# Designing a nanobody against a goby S100-Z-like protein

The target is an S100-Z-like protein from the goby family, Gobiidae. The site is a largely helical surface with adjoining loops, where hydrophobic side chains lie among charged and polar ones.

Target sequence: MPKLAQGMATIKQVFDEYAKGDNQLSKAELSELLRKEFGMEPGQNAAADKMFNALDQDKSNSIDFKEFVTFVASLTLILNE

Starting nanobody (VHH): QVQLQESGGGLVQPGGSLRLSCAASGDTDSVLIVGWYRQAPGHQRELVAVKTIFGGIRYTESVKGRFTISRDNARKMVYLQMNSLKPEDTAVYYCNAIAFWPSPLGFEKEDYWGQGTQVTVSS

Computed backbone of the complex, before any changes:
Amino acid sequence: MPKLAQGMATIKQVFDEYAKGDNQLSKAELSELLRKEFGMEPGQNAAADKMFNALDQDKSNSIDFKEFVTFVASLTLILNE
Amino acid sequence: QVQLQESGGGLVQPGGSLRLSCAASGDTDSVLIVGWYRQAPGHQRELVAVKTIFGGIRYTESVKGRFTISRDNARKMVYLQMNSLKPEDTAVYYCNAIAFWPSPLGFEKEDYWGQGTQVTVSS
Repeated sequence: MPKLAQGMATIKQVFDEYAKGDNQLSKAELSELLRKEFGMEPGQNAAADKMFNALDQDKSNSIDFKEFVTFVASLTLILNE
Repeated sequence: QVQLQESGGGLVQPGGSLRLSCAASGDTDSVLIVGWYRQAPGHQRELVAVKTIFGGIRYTESVKGRFTISRDNARKMVYLQMNSLKPEDTAVYYCNAIAFWPSPLGFEKEDYWGQGTQVTVSS
């Protein structure tokens, strides 16, 4: 599989693993994802909460796949500068 | 807003050690990346070390194995342990923080800088 297609499939697979069968991430699920898949260090829960709240603009207490992709893109830009 | 204040600079002999501290205040929970930069007279400011909240650490080549960056979130402190100091390490050292802010298209970043602390390595 070409590298870009593989990357996109991986993003979807990771989202699905942490989202319950409703295709939504809770605050706790996003925090766990950040710890396990991004290596977020202990003591960064307040930062994770701020990220969740910024993505959850409609205050639904959940993040869909579209919002998750936006999050990953924003993080990638910030971390590689 | 994030505010940064460095301390711990000074005069030291070659081969000596110093520990720089950076006290952070304000919206420190928005900080994704902390770093140390340095600037010698007549030179551009250069990266020394960066650390992300995801554990990624990077050093400029000339300080690898001698300097260690760390972050203590409970104390809102960033540190730079500098060992085996050389005259070439003489510079003003600046603490840096990169914070994120929400935007309609995701996140935007903002850089914050301290005022700097002088490190002088001389016999």

Residues are numbered sequentially along each chain, without an antibody numbering scheme. All structures and binding effects described here come from computation, and none has been measured. Each step mutates the working design, the best nanobody so far, and is compared with it.

## 1. Position 107

What does F107L, in CDR3, do to the starting design? The predicted effect is positive, and the mutant becomes the working design.

Phenylalanine lies against target M51, A54, L55, F71 and S74. Leucine keeps only the F71 packing and the backbone hydrogen bond to S74. Meanwhile, binder L32 reaches target M51, and binder F54 loses target L34. The smaller hydrophobic side chain may let its neighbours settle better.

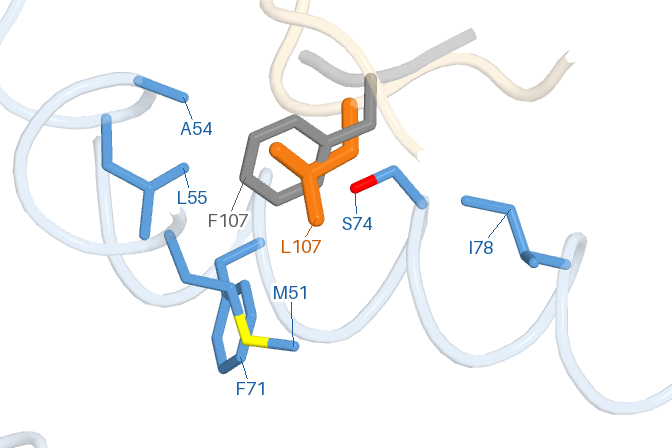
F107L beside target M51, L55, F71 and S74, with the old side chain gray, the new one orange and target residues blue. Only one of the repeated predictions is pictured each time, with dashes for its possible hydrogen bonds; the text goes by what most predictions agree on, which may be fewer bonds.

## 2. Position 54

How does the same substitution fare in CDR2, as F54L? It underperforms badly in silico and is dropped.

The ring rests among target F38, G39, M40, L75 and L79. With leucine, no reliable binding arrangement emerges. This broad hydrophobic patch probably needs more surface than leucine offers.

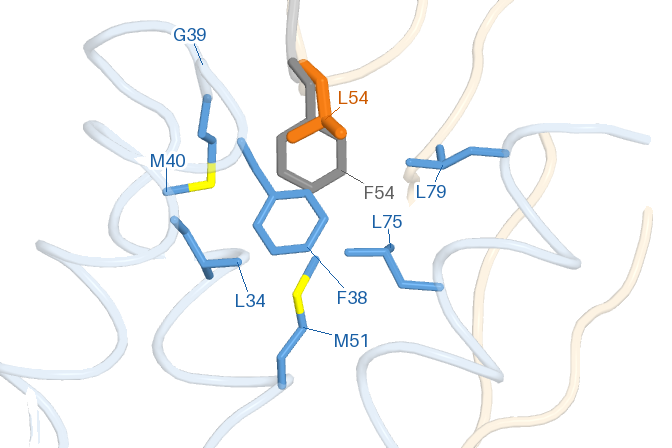
F54L with target F38, M40, L75 and L79.

## 3. Position 100

What follows from adding a hydroxyl in CDR3 with F100Y? The predicted effect is strongly negative, so phenylalanine stays.

The ring leaves target K50 and M51 for I78, and tyrosine hydrogen-bonds to target E81. Binder I33 and T52 both lose target L79. New polar contacts, including a salt bridge from binder D27 to target K50, apparently cannot repay the disturbed packing.

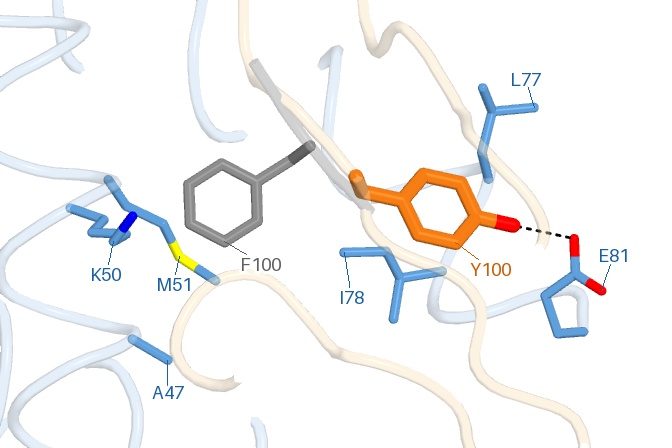
F100Y with target K50, M51, I78 and E81.

## 4. Positions 54 and 109

What happens with F54Y/K109H, in CDR2 and CDR3? The pair falls far behind the working design in silico.

The complex can no longer be modelled with confidence. Tyrosine could push a hydroxyl into the hydrophobic patch around target F38, while histidine replaces a long lysine that lies against target I78. Either could be responsible.

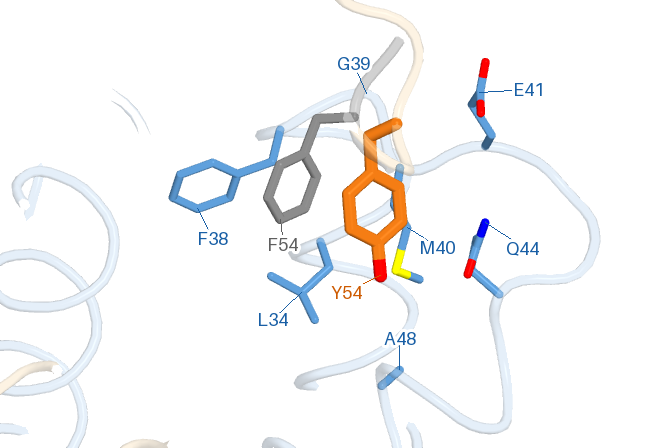
F54Y, laid onto the earlier design's pose, with target L34, F38, M40 and E41.

## 5. Positions 29 and 107

How does D29R/L107I, in CDR1 and CDR3, compare? Its predicted effect is sharply negative.

No dependable pose is found. Binder D29 sits against target A46 and K50, so arginine might bring like charges together. Isoleucine branches closer to the backbone than leucine and might fit poorly at target F71. The two effects cannot be separated.

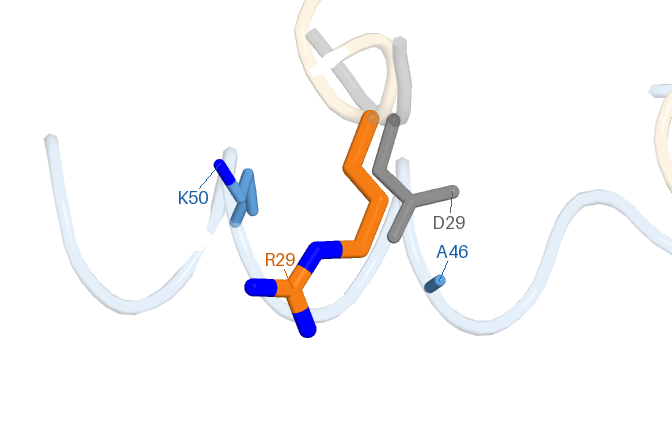
D29R, laid onto the earlier design's pose, with target A46 and K50.

## 6. Positions 104 and 106

What does P104L/G106H do in CDR3? It underperforms by a wide margin in silico.

Residue 104 only grazes target Q57 either way, while histidine gains packing on target T70. However, the hydrogen bonds from binder S30 to target K50 and from the binder S103 backbone to target Q57 disappear. Replacing both proline and glycine may reshape the loop.

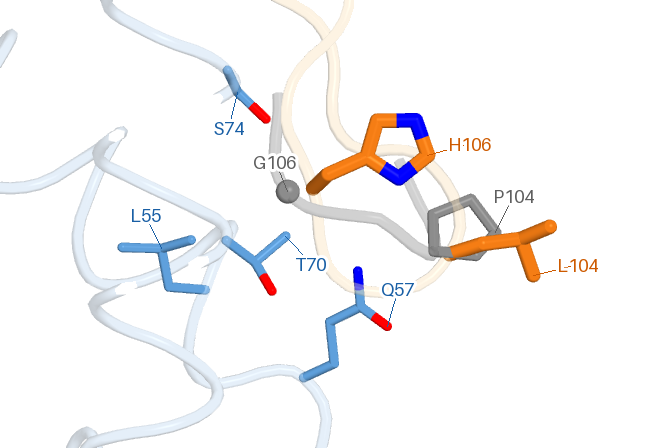
P104L/G106H with target L55, Q57, T70 and S74.

## 7. Positions 53 and 107

What is the effect of I53N/L107Q, in CDR2 and CDR3? It is predicted to be heavily negative.

Binder I53 normally packs against target Q44 and pairs its backbone with that of target E41, while binder L107 meets target F71. With amides at both positions, the binding mode becomes uncertain. Lost hydrophobic surface is a plausible cause, at either position.

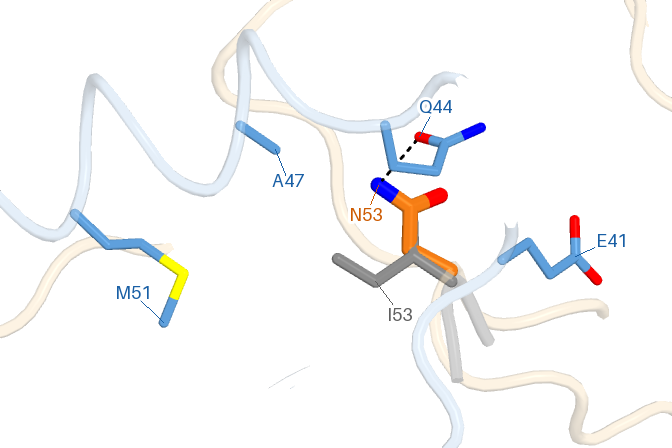
I53N with target E41, Q44, A47 and M51.

## 8. Position 29

How does D29W fare in CDR1? In silico, it greatly underperforms the working design.

Aspartate packs against target A46 and K50, whereas tryptophan merely brushes that helix. Hydrogen bonds from binder S30 to target K50 and from framework N73 to target Q44 also go. A small acidic residue seems better suited to this spot beside a lysine.

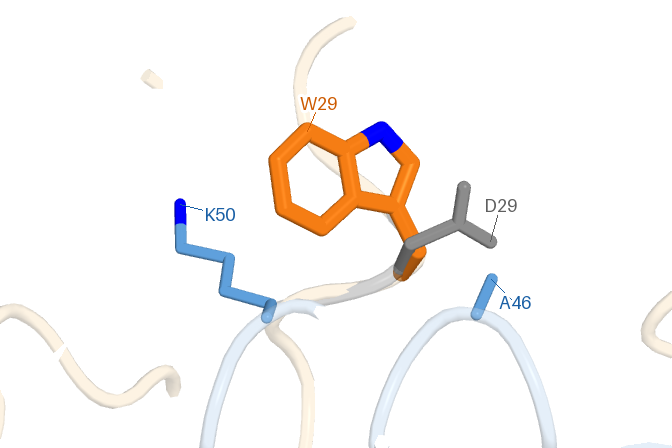
D29W with target A46 and K50.

## 9. Position 51

What does K51R change in CDR2? The predicted effect is about neutral, and lysine is retained.

Both side chains form a salt bridge with target E41. Binder N73 trades its hydrogen bond to target Q44 for one to the G43 backbone. Either positive group appears to serve.

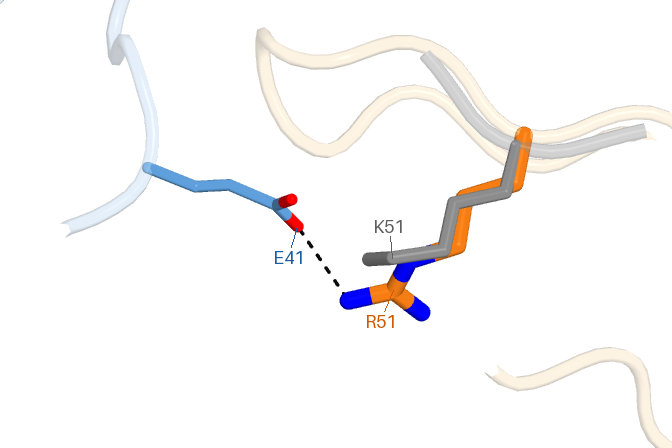
K51R with target E41.

## 10. Positions 100 and 107

Where does F100W/L107I, in CDR3, stand? It underperforms in silico and is set aside.

Tryptophan keeps target K50 and M51 and adds A54. Isoleucine, though, leaves target F71 for S74 and I78 and lacks the backbone hydrogen bond to S74. That displacement may outweigh the larger ring's packing, but neither mutation is tested alone.

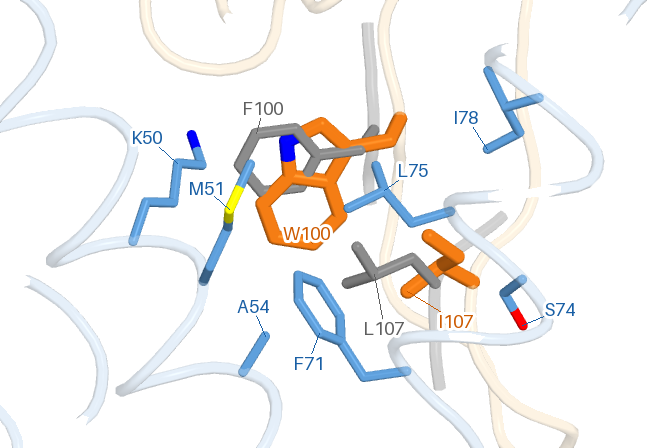
F100W/L107I with target K50, M51, A54, F71, S74 and I78.

## 11. Position 107

What about L107H in CDR3? The predicted effect is negative and large.

Histidine lies against target S74 and L77, giving up F71 and the backbone hydrogen bond. Binder L32 also loses target I78, and binder I33 loses target L79. The polar ring seems a poor match for leucine's hydrophobic seat, and the disruption reaches CDR1.

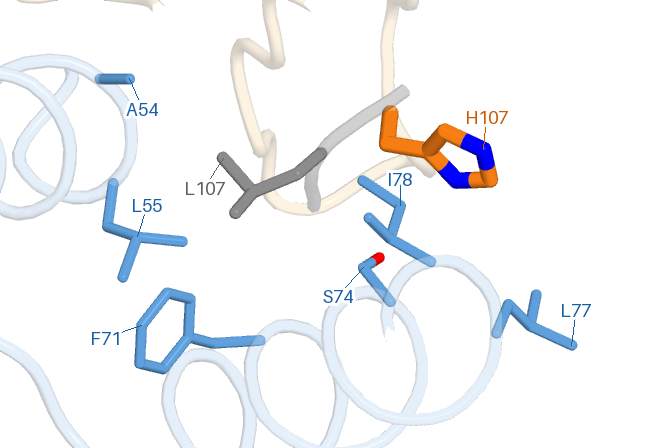
L107H with target L55, F71, S74 and L77.

## 12. Positions 105 and 106

How does L105Y/G106N compare in CDR3? Its predicted effect is negative.

Tyrosine, like leucine, only skims target T70. Asparagine packs against target T70 and S74 and hydrogen-bonds to S74, where glycine makes little contact. These gains do not explain the decline, which may reflect strain in the loop.

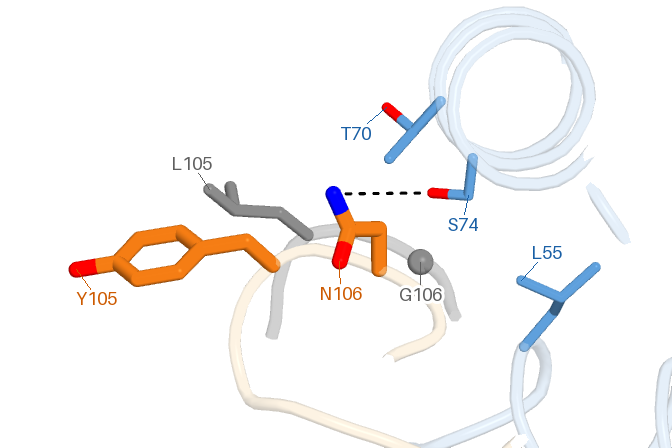
L105Y/G106N with target L55, T70 and S74.

## 13. Position 102

What does P102L do in CDR3? It underperforms severely in silico.

Both residues pack against target A54, but the neighbouring binder S103 loses its backbone hydrogen bond to target Q57. Proline's constrained backbone probably helps hold this stretch in place.

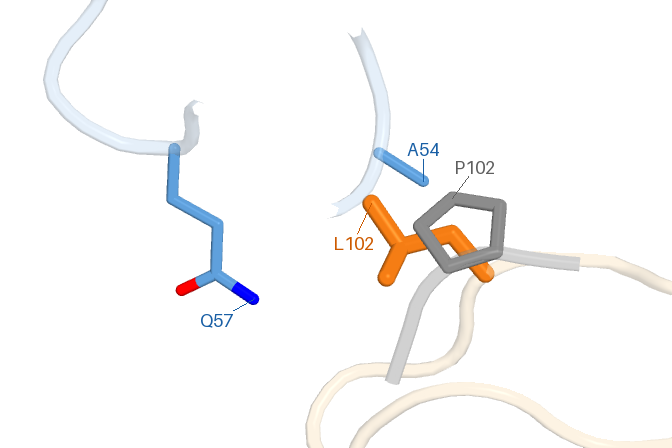
P102L with target A54 and Q57.

## 14. Position 98

How does a charge fare in CDR3, with I98K? The predicted effect is essentially nil, so isoleucine stays.

Isoleucine makes only glancing contact with target I78, and lysine has no lasting partner on the target. This peripheral position probably lets the charge face solvent.

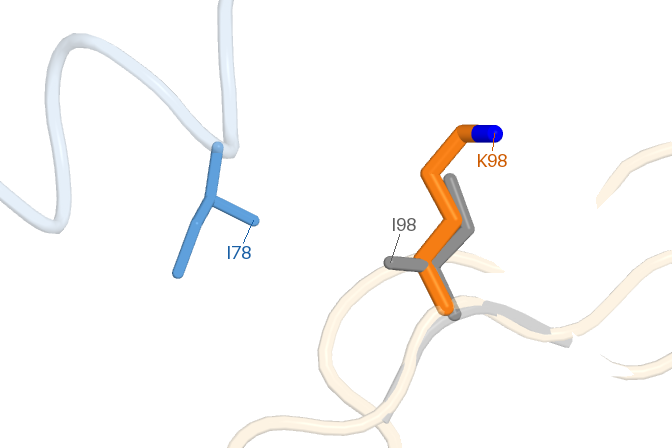
I98K with target I78.

## 15. Positions 30 and 109

What comes of S30W/K109W, in CDR1 and CDR3? The pair is far inferior to the working design in silico.

No trustworthy complex is obtained. Bulky rings replace the serine that hydrogen-bonds to target K50 and the lysine beside target I78. Crowding or lost polar character at either position could be the cause.

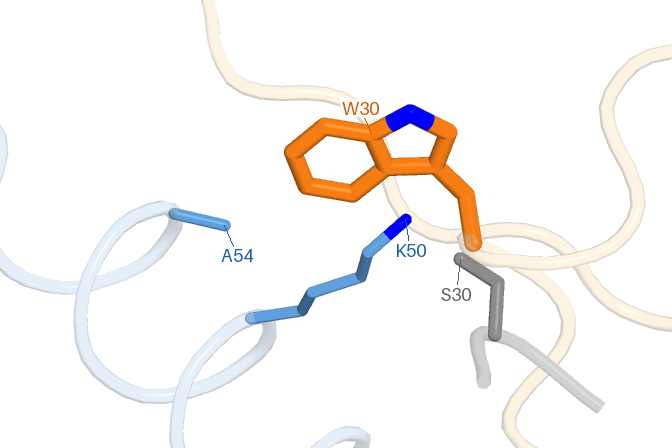
S30W with target K50 and A54.

## 16. Position 106

What does G106Q do by itself in CDR3? The predicted effect is strongly negative.

Glutamine makes only slight contact with target T70 and S74, so the contacts explain little. All three replacements of binder G106 occur in underperforming designs, and this isolated case suggests that the loop needs glycine's backbone freedom or small size.

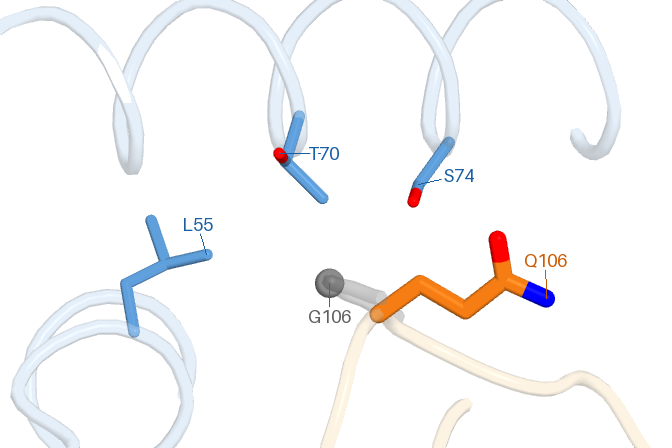
G106Q with target L55, T70 and S74.

## 17. Position 32

How does L32F fare in CDR1? It underperforms heavily in silico.

Leucine spans target M51 and I78, while phenylalanine lies against A47 and M51. Binder F100 shifts from target K50 and M51 to I78, and binder L107 loses target F71. The larger ring appears to crowd CDR3 out of position.

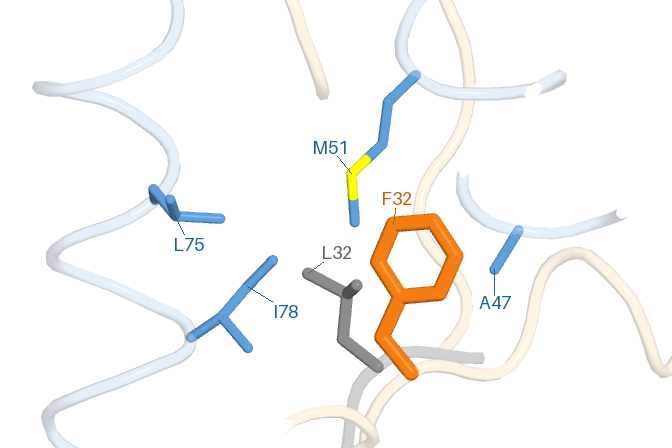
L32F with target A47, M51, L75 and I78.

## 18. Positions 98 and 103

What does I98V/S103A do in CDR3? It outperforms in silico, and both mutations join F107L in the working design.

Valine remains marginal to target I78, and alanine keeps the backbone hydrogen bond to target Q57, which needs no serine hydroxyl. Binder L105 now packs against target T70, and binder N73 hydrogen-bonds to the target G43 backbone. The loop may sit more snugly, though neither mutation can be credited alone.

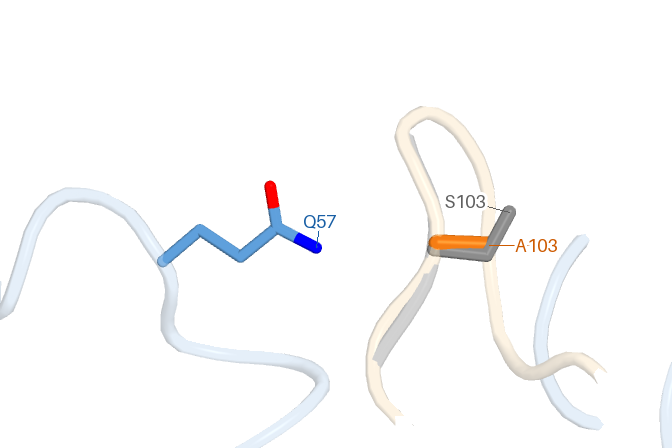
S103A with target Q57.

## 19. Position 107

What happens when L107F restores the original CDR3 residue in this background? The predicted effect is strongly negative, and leucine stays.

Leucine here packs against target L55, F71 and S74. Phenylalanine adds M51 and A54, but binder L32 loses target M51 and binder L105 loses target T70. As in step 1, the ring seems to gain contacts at its neighbours' expense.

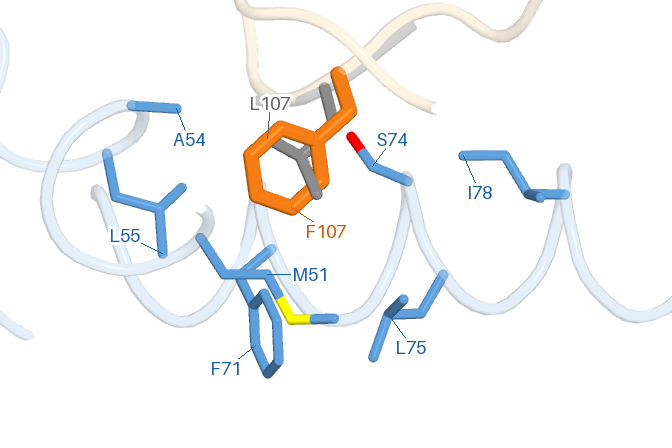
L107F with target M51, A54, L55, F71 and S74.

## The resulting design

The best design carries I98V/S103A/F107L. It far outperforms the starting nanobody in silico, and its interface is predicted with confidence.

Final sequence: QVQLQESGGGLVQPGGSLRLSCAASGDTDSVLIVGWYRQAPGHQRELVAVKTIFGGIRYTESVKGRFTISRDNARKMVYLQMNSLKPEDTAVYYCNAVAFWPAPLGLEKEDYWGQGTQVTVSS

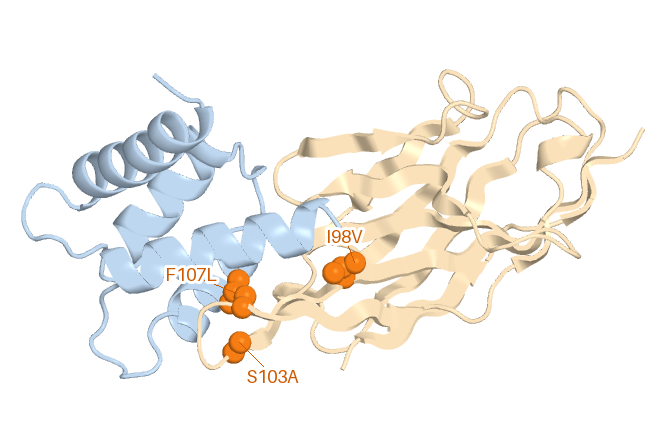
The final complex, with the target pale blue, the binder pale orange and side chains that differ from the start as orange spheres.

## What this target wants from a binder

The predictions favor a closely fitted hydrophobic core. Binder position 54 prefers phenylalanine against target L34, F38, M40, L75 and L79. Position 107 prefers leucine against target L55, F71 and S74, and position 32 prefers leucine between target M51 and I78. Binder F100 covers target K50 and M51, while I33 and T52, neither mutated here, meet target L79.

Around this core, the models favor lysine or arginine at binder position 51 for target E41, and the small, polar D29 and S30 beside target K50. Binder I53 pairs backbones with target E41, and K109 forms a salt bridge with target E81, though these two and S30 are changed only in pairs. In CDR3, the favored loop keeps P102 and G106, with V98 and A103 added together.

The predictions argue against aromatic bulk at binder positions 29, 32 and 107, a smaller side chain at 54, a hydroxyl on the ring at 100, and replacing P102 or G106. Extra contacts alone are a poor guide: the salt bridge from binder D27 to target K50 appears only in designs predicted to be much worse. A side chain is best judged by how well the whole interface fits around it.